Researcher: The target is an archaeal thermonuclease family protein: MVQRKKSVRRKVQKVIDGDTFTVRNRVGGSQYIRVAGVNAPEKGQRGYASAKKDLSKLKGKTVTLRPKAKSYGRTVADVIYKRKKLRDK

The starting binder is a nanobody: QVQLQESGGGSVQAGGSLKLSCAASGRTGHVLMWGWFRQAPGQDREFVATIEENGSTDYADSVKGRFTISRDNAKNTGYLQMNSLKPEDTAVYYCAAIIEDEDDDDSGSMYWGQGTQVTVSS

The two are predicted to dock like this:
């Protein structure tokens, strides 16, 4: 039987950088969510603080997650808030 | 401010064991996650293992069953026990930690150590 992809809803708990946040209950085997389609600057690179500040607007909000893969101990997922998918702009 | 320092690297014969340690010092908050990564000459940095605050672990397929990640929260230290070492495990091993920011426990930051050499001879 082909296993269907599932979406789940989770509250954004802690923000780590501009493309990574945590949730309380694991998704895809991890509490760490890597936002698919966003390549935020790393700590020490130009734009790090701004990108982290932008993602931090979701702290405490509930988002819909569609897991896609696992990478570097994090679950890579589409992140949807108020029916809009987060992506690079 | 926050510094991570690896120790325990060295040279060992194939089949041997090493235990790496990573100590966090400075103005450290609560450590949310410890991780280990490695980089062999001419290769990209490779994920090895992570351990979350609740004890959940994840491992690269290449090390499962041979390596064990652990943490001692009282000592602010992460560990990597490496058994049944192979020449292909030769690399510089880096620890990483995600640590709560001092002023905002709803925010964290990732830190990296300087690396420690592990050499496994056949």
């Amino acid at each position: 039987m082909v296993q269907r992809k599932k979406s789940v809803r989770r509250k954004v708990q802690k923000v780590i950088d501009g493309d990574t946040f945590t949730v309380r209950n694991r998704v895809g085997g991890s509490q760490y969510i890597r936002v698919a389609g966003v390549n935020a600057p790393e700590k020490g690179q130009r734009g790090y603080a701004s990108a982290k500040k932008d993602l931090s607007k979701l702290k405490g909000k509930t988002v819909t997650l569609r897991p896609k893969a696992k990478s570097y101990g994090r679950t890579v997922a589409d992140v949807i808030y108020k029916r809009k998918k987060l992506r690079d702009k | 401010q926050v510094q991570l320092q690896e120790s325990g690297g060295g040279s060992v014969q194939a089949g041997g064991s090493l235990k790496l340690s990573c100590a966090a010092s400075g103005r450290t908050g609560h450590v949310l996650m410890w991780g280990w990564f490695r980089q062999a000459p001419g290769q990209d940095r490779e994920f090895v293992a992570t351990i979350e605050e609740n004890g959940s672990t994840d491992y690269a397929d290449s090390v499962k069953g041979r390596f064990t990640i652990s943490r001692d929260n009282a000592k602010n230290t992460g560990y990597l026990q490496m058994n049944s070492l192979k020449p292909e495990d030769t690399a510089v091993y880096y620890c990483a930690a995600i640590i709560e920011d001092e002023d905002d426990d709803d925010s964290g930051s990732m830190y990296w150590g300087q690396g420690t050499q592990v050499t496994v001879s056949s």

Modeller: All structures and binding effects here are predictions from modelled interfaces, not measurements.

Researcher: Numbering each chain sequentially, is S109Y in the binder's CDR3 deleterious to binding?

Modeller: Yes, it is predicted to be severely so. S109 only grazes the target's I16, K43, Y48 and K52, and with tyrosine no reliable pose emerges. Perhaps the space is too small for a ring. The starting design remains the template, our best so far.

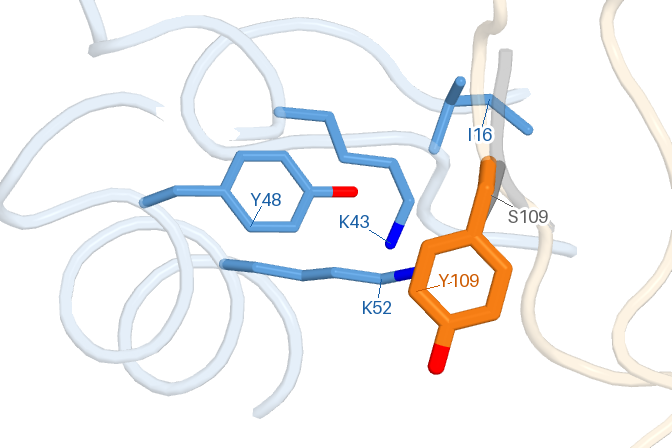
S109Y beside target I16, K43, Y48 and K52, with the old side chain gray, the new one orange and target residues blue. The close-ups each come from a single predicted structure, whose polar contacts are dashed; the discussion ignores those that don't recur across predictions.

Researcher: Does S109R favour binding or disfavour it?

Modeller: The prediction strongly disfavours it, again without a dependable pose. Arginine brings positive charge near the target's K43 and K52, though size could explain both substitutions. S109 stays.

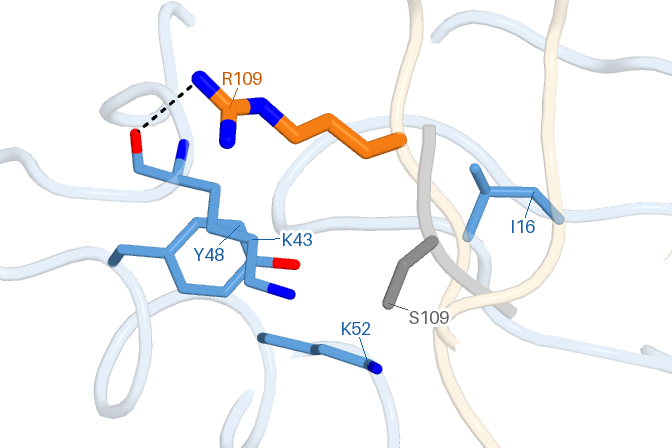
S109R with target I16, K43, Y48 and K52.

Researcher: What happens when the binder carries E52L, I98F and D101E?

Modeller: Binding probably deteriorates sharply, and the placement becomes uncertain. In the template, E52 in CDR2 hydrogen-bonds to target S30 and the Q31 backbone, which leucine's side chain cannot do. In CDR3, I98 rests against target I16 and Y32, and D101 forms a salt bridge with target K52. Any of these edits could be responsible, and none is kept.

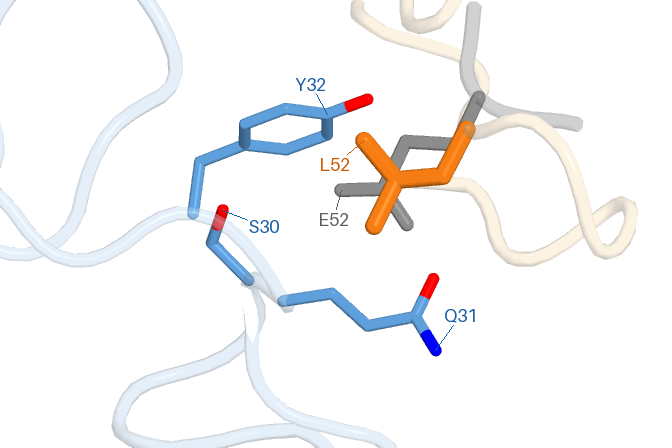
E52L with target S30, Q31 and Y32.

Researcher: Is S107P deleterious?

Modeller: Yes, heavily, in the prediction, with no convincing pose. S107 hydrogen-bonds to K52 on a target helix. Proline lacks the hydroxyl and restricts the backbone, and either could unsettle CDR3. S107 stays.

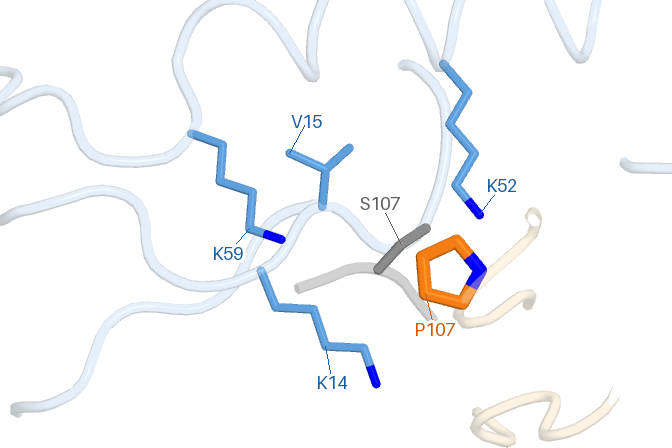
S107P with target K14, V15, K52 and K59.

Researcher: Do S56R, D105I and D106Y favour binding or disfavour it?

Modeller: They are predicted to favour it, and this candidate becomes the template. I105 retains the backbone hydrogen bond to target K14. Y106 still pairs backbone to backbone with V15 on a target strand and lies against K59, though its hydrogen bond to that lysine goes. Backbone bonding may be why such different side chains fit.

In CDR2, R56 trades a hydrogen bond to target R26 for packing against it, despite their like charges. Binder E52 gains a salt bridge to R26 and releases the Q31 backbone, while binder E100 loses its packing against K14. No single edit can be credited.

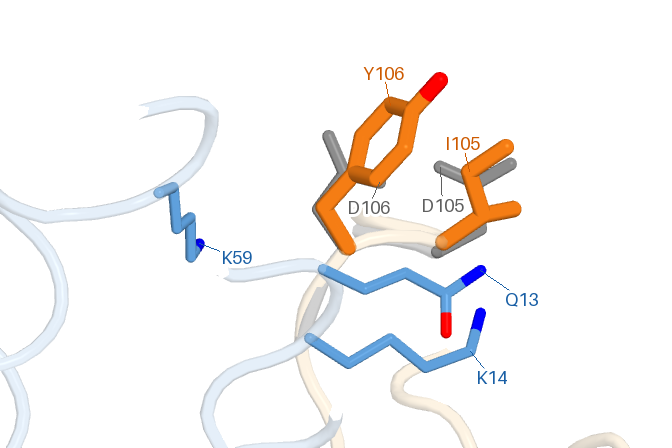
D106Y and D105I with target Q13, K14 and K59.

Researcher: What happens with I98F and D104W?

Modeller: Binding probably falls steeply, and no trustworthy pose remains. Phenylalanine may crowd target I16 and Y32, while tryptophan cannot make D104's salt bridge to target K59. The effects are inseparable, and the template stands.

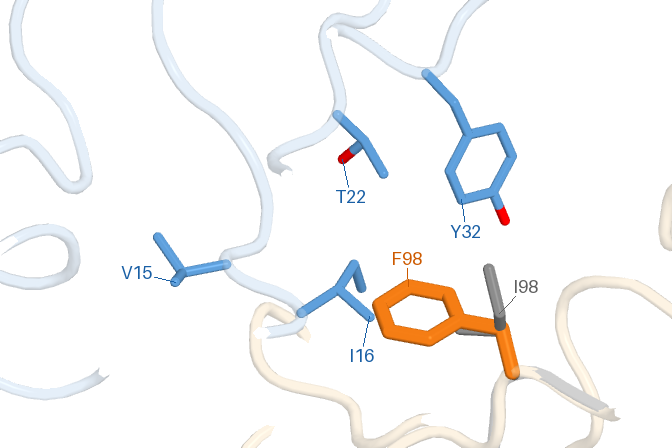
I98F laid onto the template's pose, with target V15, I16, T22 and Y32.

Researcher: Are E52D and G108L deleterious?

Modeller: Yes, the predicted loss is large and the pose unresolved. The shorter aspartate might not reach target R26. G108 bonds through its backbone to target V15 and K52, an approach that may leave no room for leucine. Both edits are dropped.

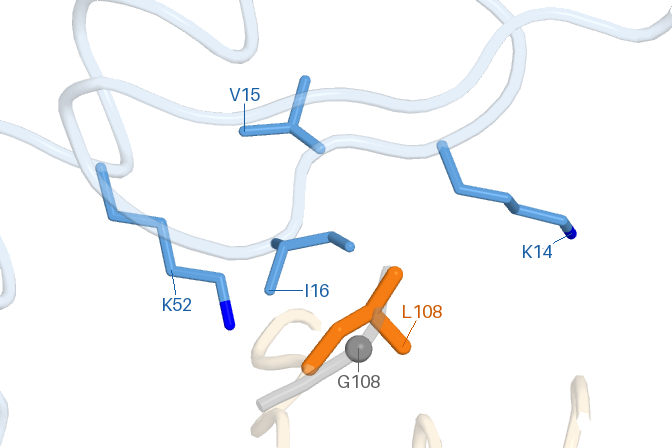
G108L with target K14, V15, I16 and K52.

Researcher: Do I105A and Y106M favour binding or disfavour it?

Modeller: Neither, the prediction suggests. A105 loses the hydrogen bond to target K14 and only brushes it, while binder E100 settles against K14 again. M106 preserves the pairing with target V15 and contacts Q13 as well as K59. These positions seem permissive, but the template is unchanged.

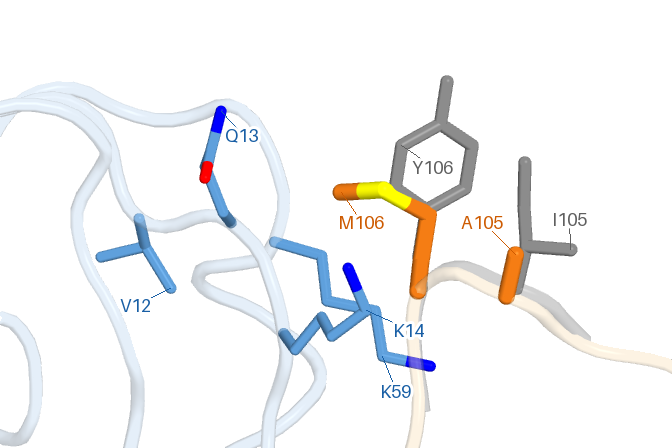
Y106M and I105A with target V12, Q13, K14 and K59.

Researcher: What happens with R56S, I98L and D101T?

Modeller: Binding probably deteriorates badly, with no credible placement. Position 56 merely regains its original serine, so suspicion leans toward the others. Leucine branches differently against target I16 and Y32, and threonine lacks the charge to pair with target K52. None is carried forward.

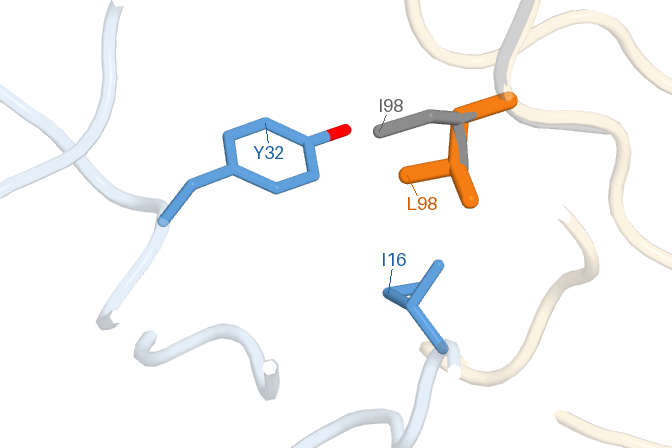
I98L laid onto the template's pose, with target I16 and Y32.

Researcher: Are Y106F, S107P and S109T deleterious?

Modeller: Yes, strongly so by prediction, and the pose is unreliable. In the template, Y106 pairs with target V15, while S107 and S109 hydrogen-bond to target K52. Proline was damaging alone and could account for this, so we learn little about its companions. The template holds.

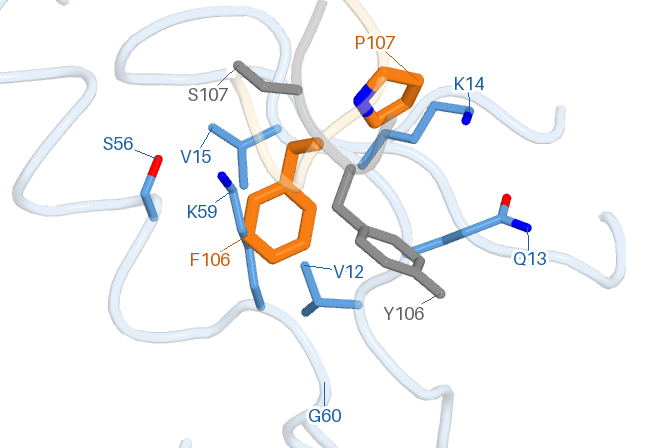
Y106F and S107P laid onto the template's pose, with target residues including K14, V15 and K59.

Researcher: Do Y106D, G108A and S109T favour binding or disfavour it?

Modeller: Neither, it seems: predicted binding is about level. D106 and A108 maintain the backbone pairing with target V15. T109 keeps the hydrogen bond to target K52 and adds contact with K43. Gains and losses could be cancelling, and the candidate is not adopted.

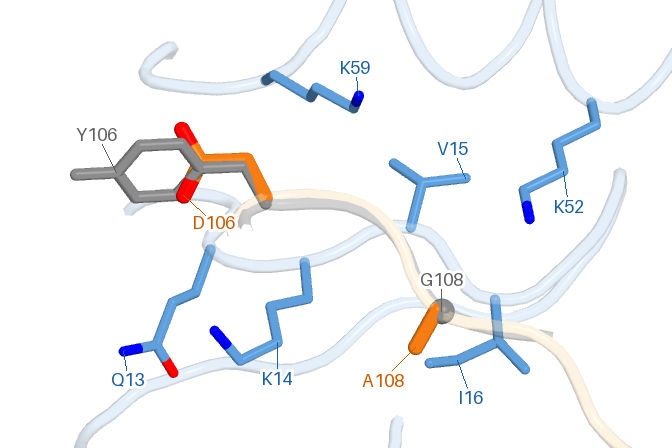
Y106D and G108A with target Q13, K14, V15, I16, K52 and K59.

Researcher: What happens with Y111L in CDR3?

Modeller: Binding probably deteriorates. Leucine still touches K43 in a target loop, but binder S109 loses its hydrogen bond to target K52. The broad ring may support the lysine's hydrocarbon stem and the surrounding geometry better. Y111 stays.

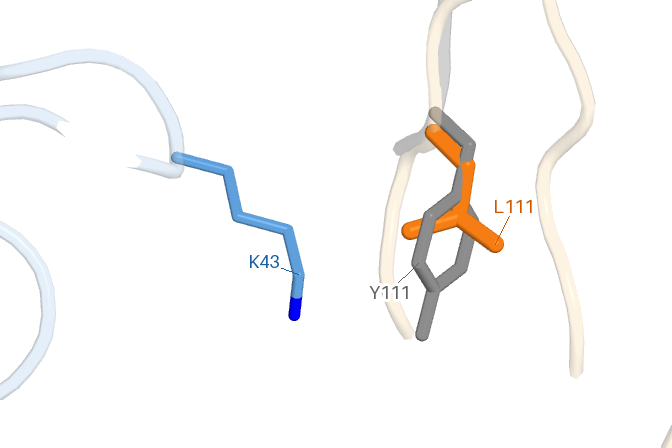
Y111L with target K43.

Researcher: Are N54D and S109T deleterious?

Modeller: No, they are predicted to be advantageous and enter the template. N54 in CDR2 has no lasting target contact, whereas D54 forms a salt bridge with R26. T109 keeps a hydroxyl for target K52 and adds a methyl group, plausibly supplying its new packing against K43. Binder E52 also gains contact with target Y32, and S107 switches its hydrogen bond from target K52 to K59. The credit belongs to the pair.

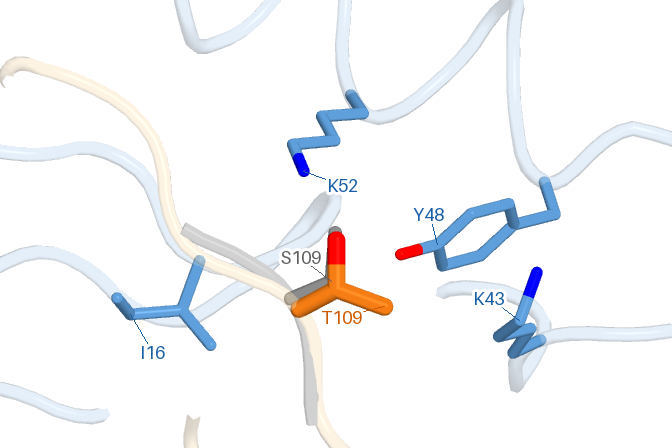
S109T with target I16, K43, Y48 and K52.

Researcher: Do D101T and G108Y favour binding or disfavour it?

Modeller: They strongly disfavour it in the model, which finds no secure pose. Threonine gives up the salt bridge to target K52, and tyrosine probably crowds the backbone's approach to target V15. Either might suffice, and neither is kept.

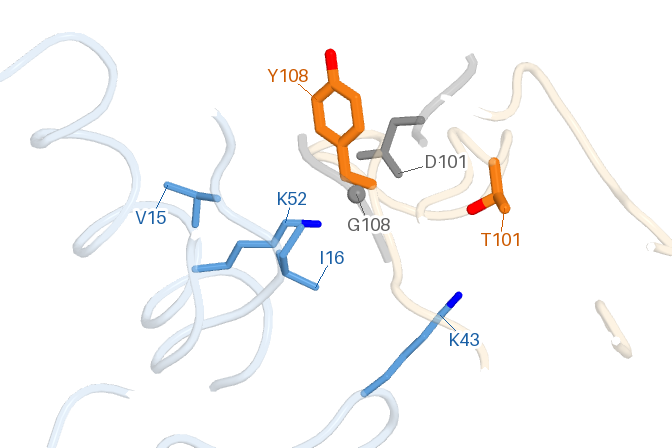
G108Y and D101T with target V15, I16, K43 and K52.

Researcher: What happens with L32I in CDR1?

Modeller: Binding probably deteriorates sharply. Binder L32 leans on target K14, whereas isoleucine contacts target Y32 and makes a backbone hydrogen bond to it. Binder S107 switches back to target K52. Branching nearer the backbone may shift CDR1, but the contacts don't explain so large a loss. L32 stays.

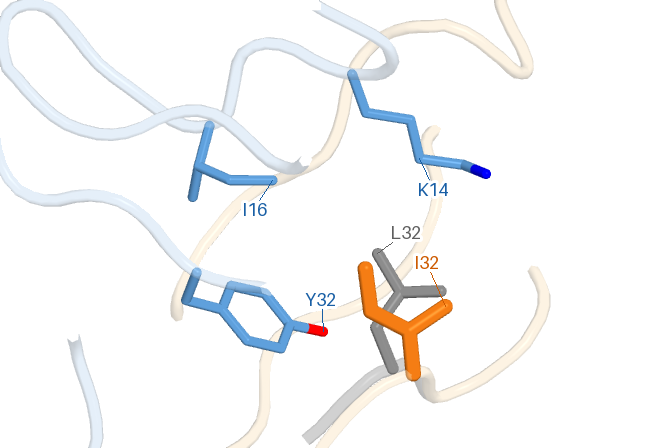
L32I with target K14, I16 and Y32.

Researcher: Is M110R in CDR3 deleterious?

Modeller: No, it is predicted to help, and it joins the template. Methionine only skims target I16 and K43, while arginine reaches D17 to form a salt bridge. That attraction apparently outweighs the like charge of nearby target R74.

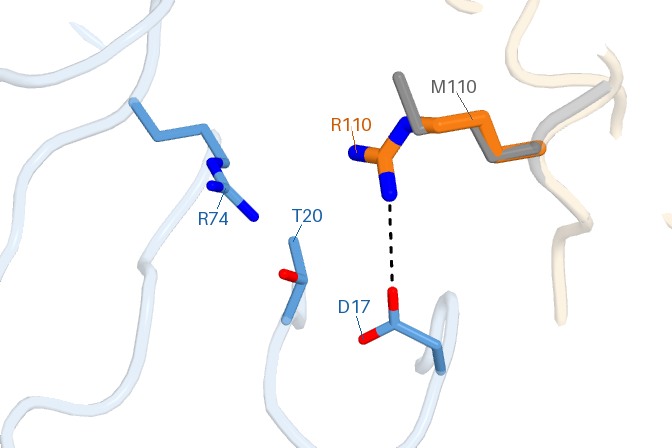
M110R with target D17, T20 and R74.

Researcher: Does G108A alone favour binding or disfavour it?

Modeller: The prediction disfavours it, so G108 stays. The backbone bonds to target V15 and K52 survive, and binder S107 moves from target K59 to K52. Even a methyl may strain this close approach. The earlier neutral candidate with alanine had other edits and a different template, which could have masked a cost.

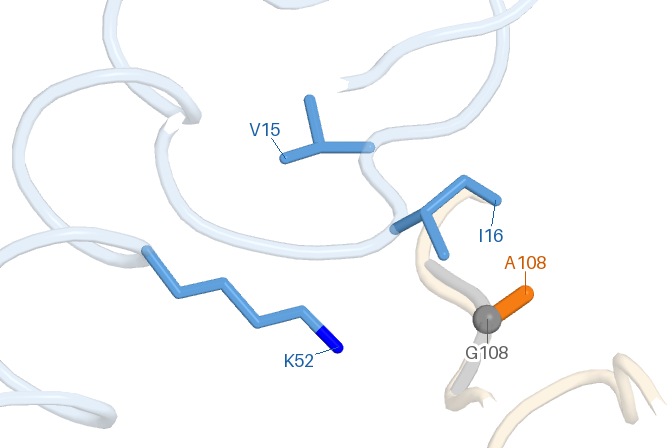
G108A with target V15, I16 and K52.

Researcher: Which design is best overall?

Modeller: The one carrying N54D, S56R, D105I, D106Y, S109T and M110R. It is predicted to bind far better than the start, with moderate confidence in its interface: QVQLQESGGGSVQAGGSLKLSCAASGRTGHVLMWGWFRQAPGQDREFVATIEEDGRTDYADSVKGRFTISRDNAKNTGYLQMNSLKPEDTAVYYCAAIIEDEDDIYSGTRYWGQGTQVTVSS

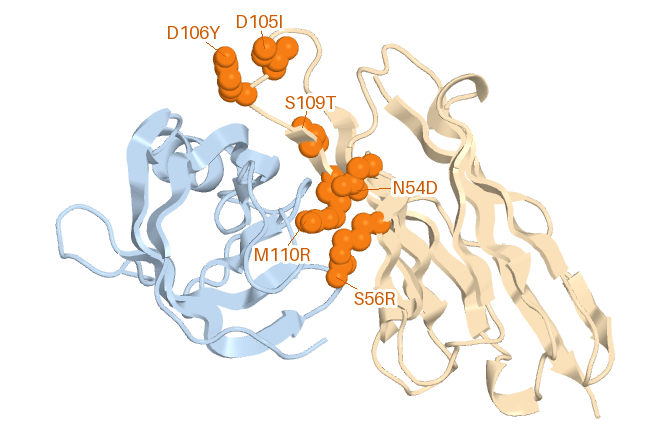
The final complex, with the target pale blue, the binder pale orange and side chains differing from the start as orange spheres.

Researcher: What does this target want from a binder?

Modeller: The predictions favour a CDR3 whose backbone lies along the target's K14 and V15. That means glycine at binder 108, no proline at 107, and a small hydroxyl-bearing residue at 109 rather than tyrosine or arginine. Positions 105 and 106 allow more variety.

Around that, the favoured design meets positive target residues with acids: E52 and D54 with R26, D58 with K70, E100 with K14, D101 with K52, and D104 with K59. Arginine at 110 complements target D17.

For packing, the predictions favour leucine at binder 32 against target K14 and tyrosine at 111 against K43. Binder M33 and I98 cover target Y32, and framework F37 and F47 meet Y72, though none of these four is tested alone. Every candidate altering binder E52, I98, D101 or D104 is predicted to fare far worse, always with other edits present, so leaving them intact is the cautious choice.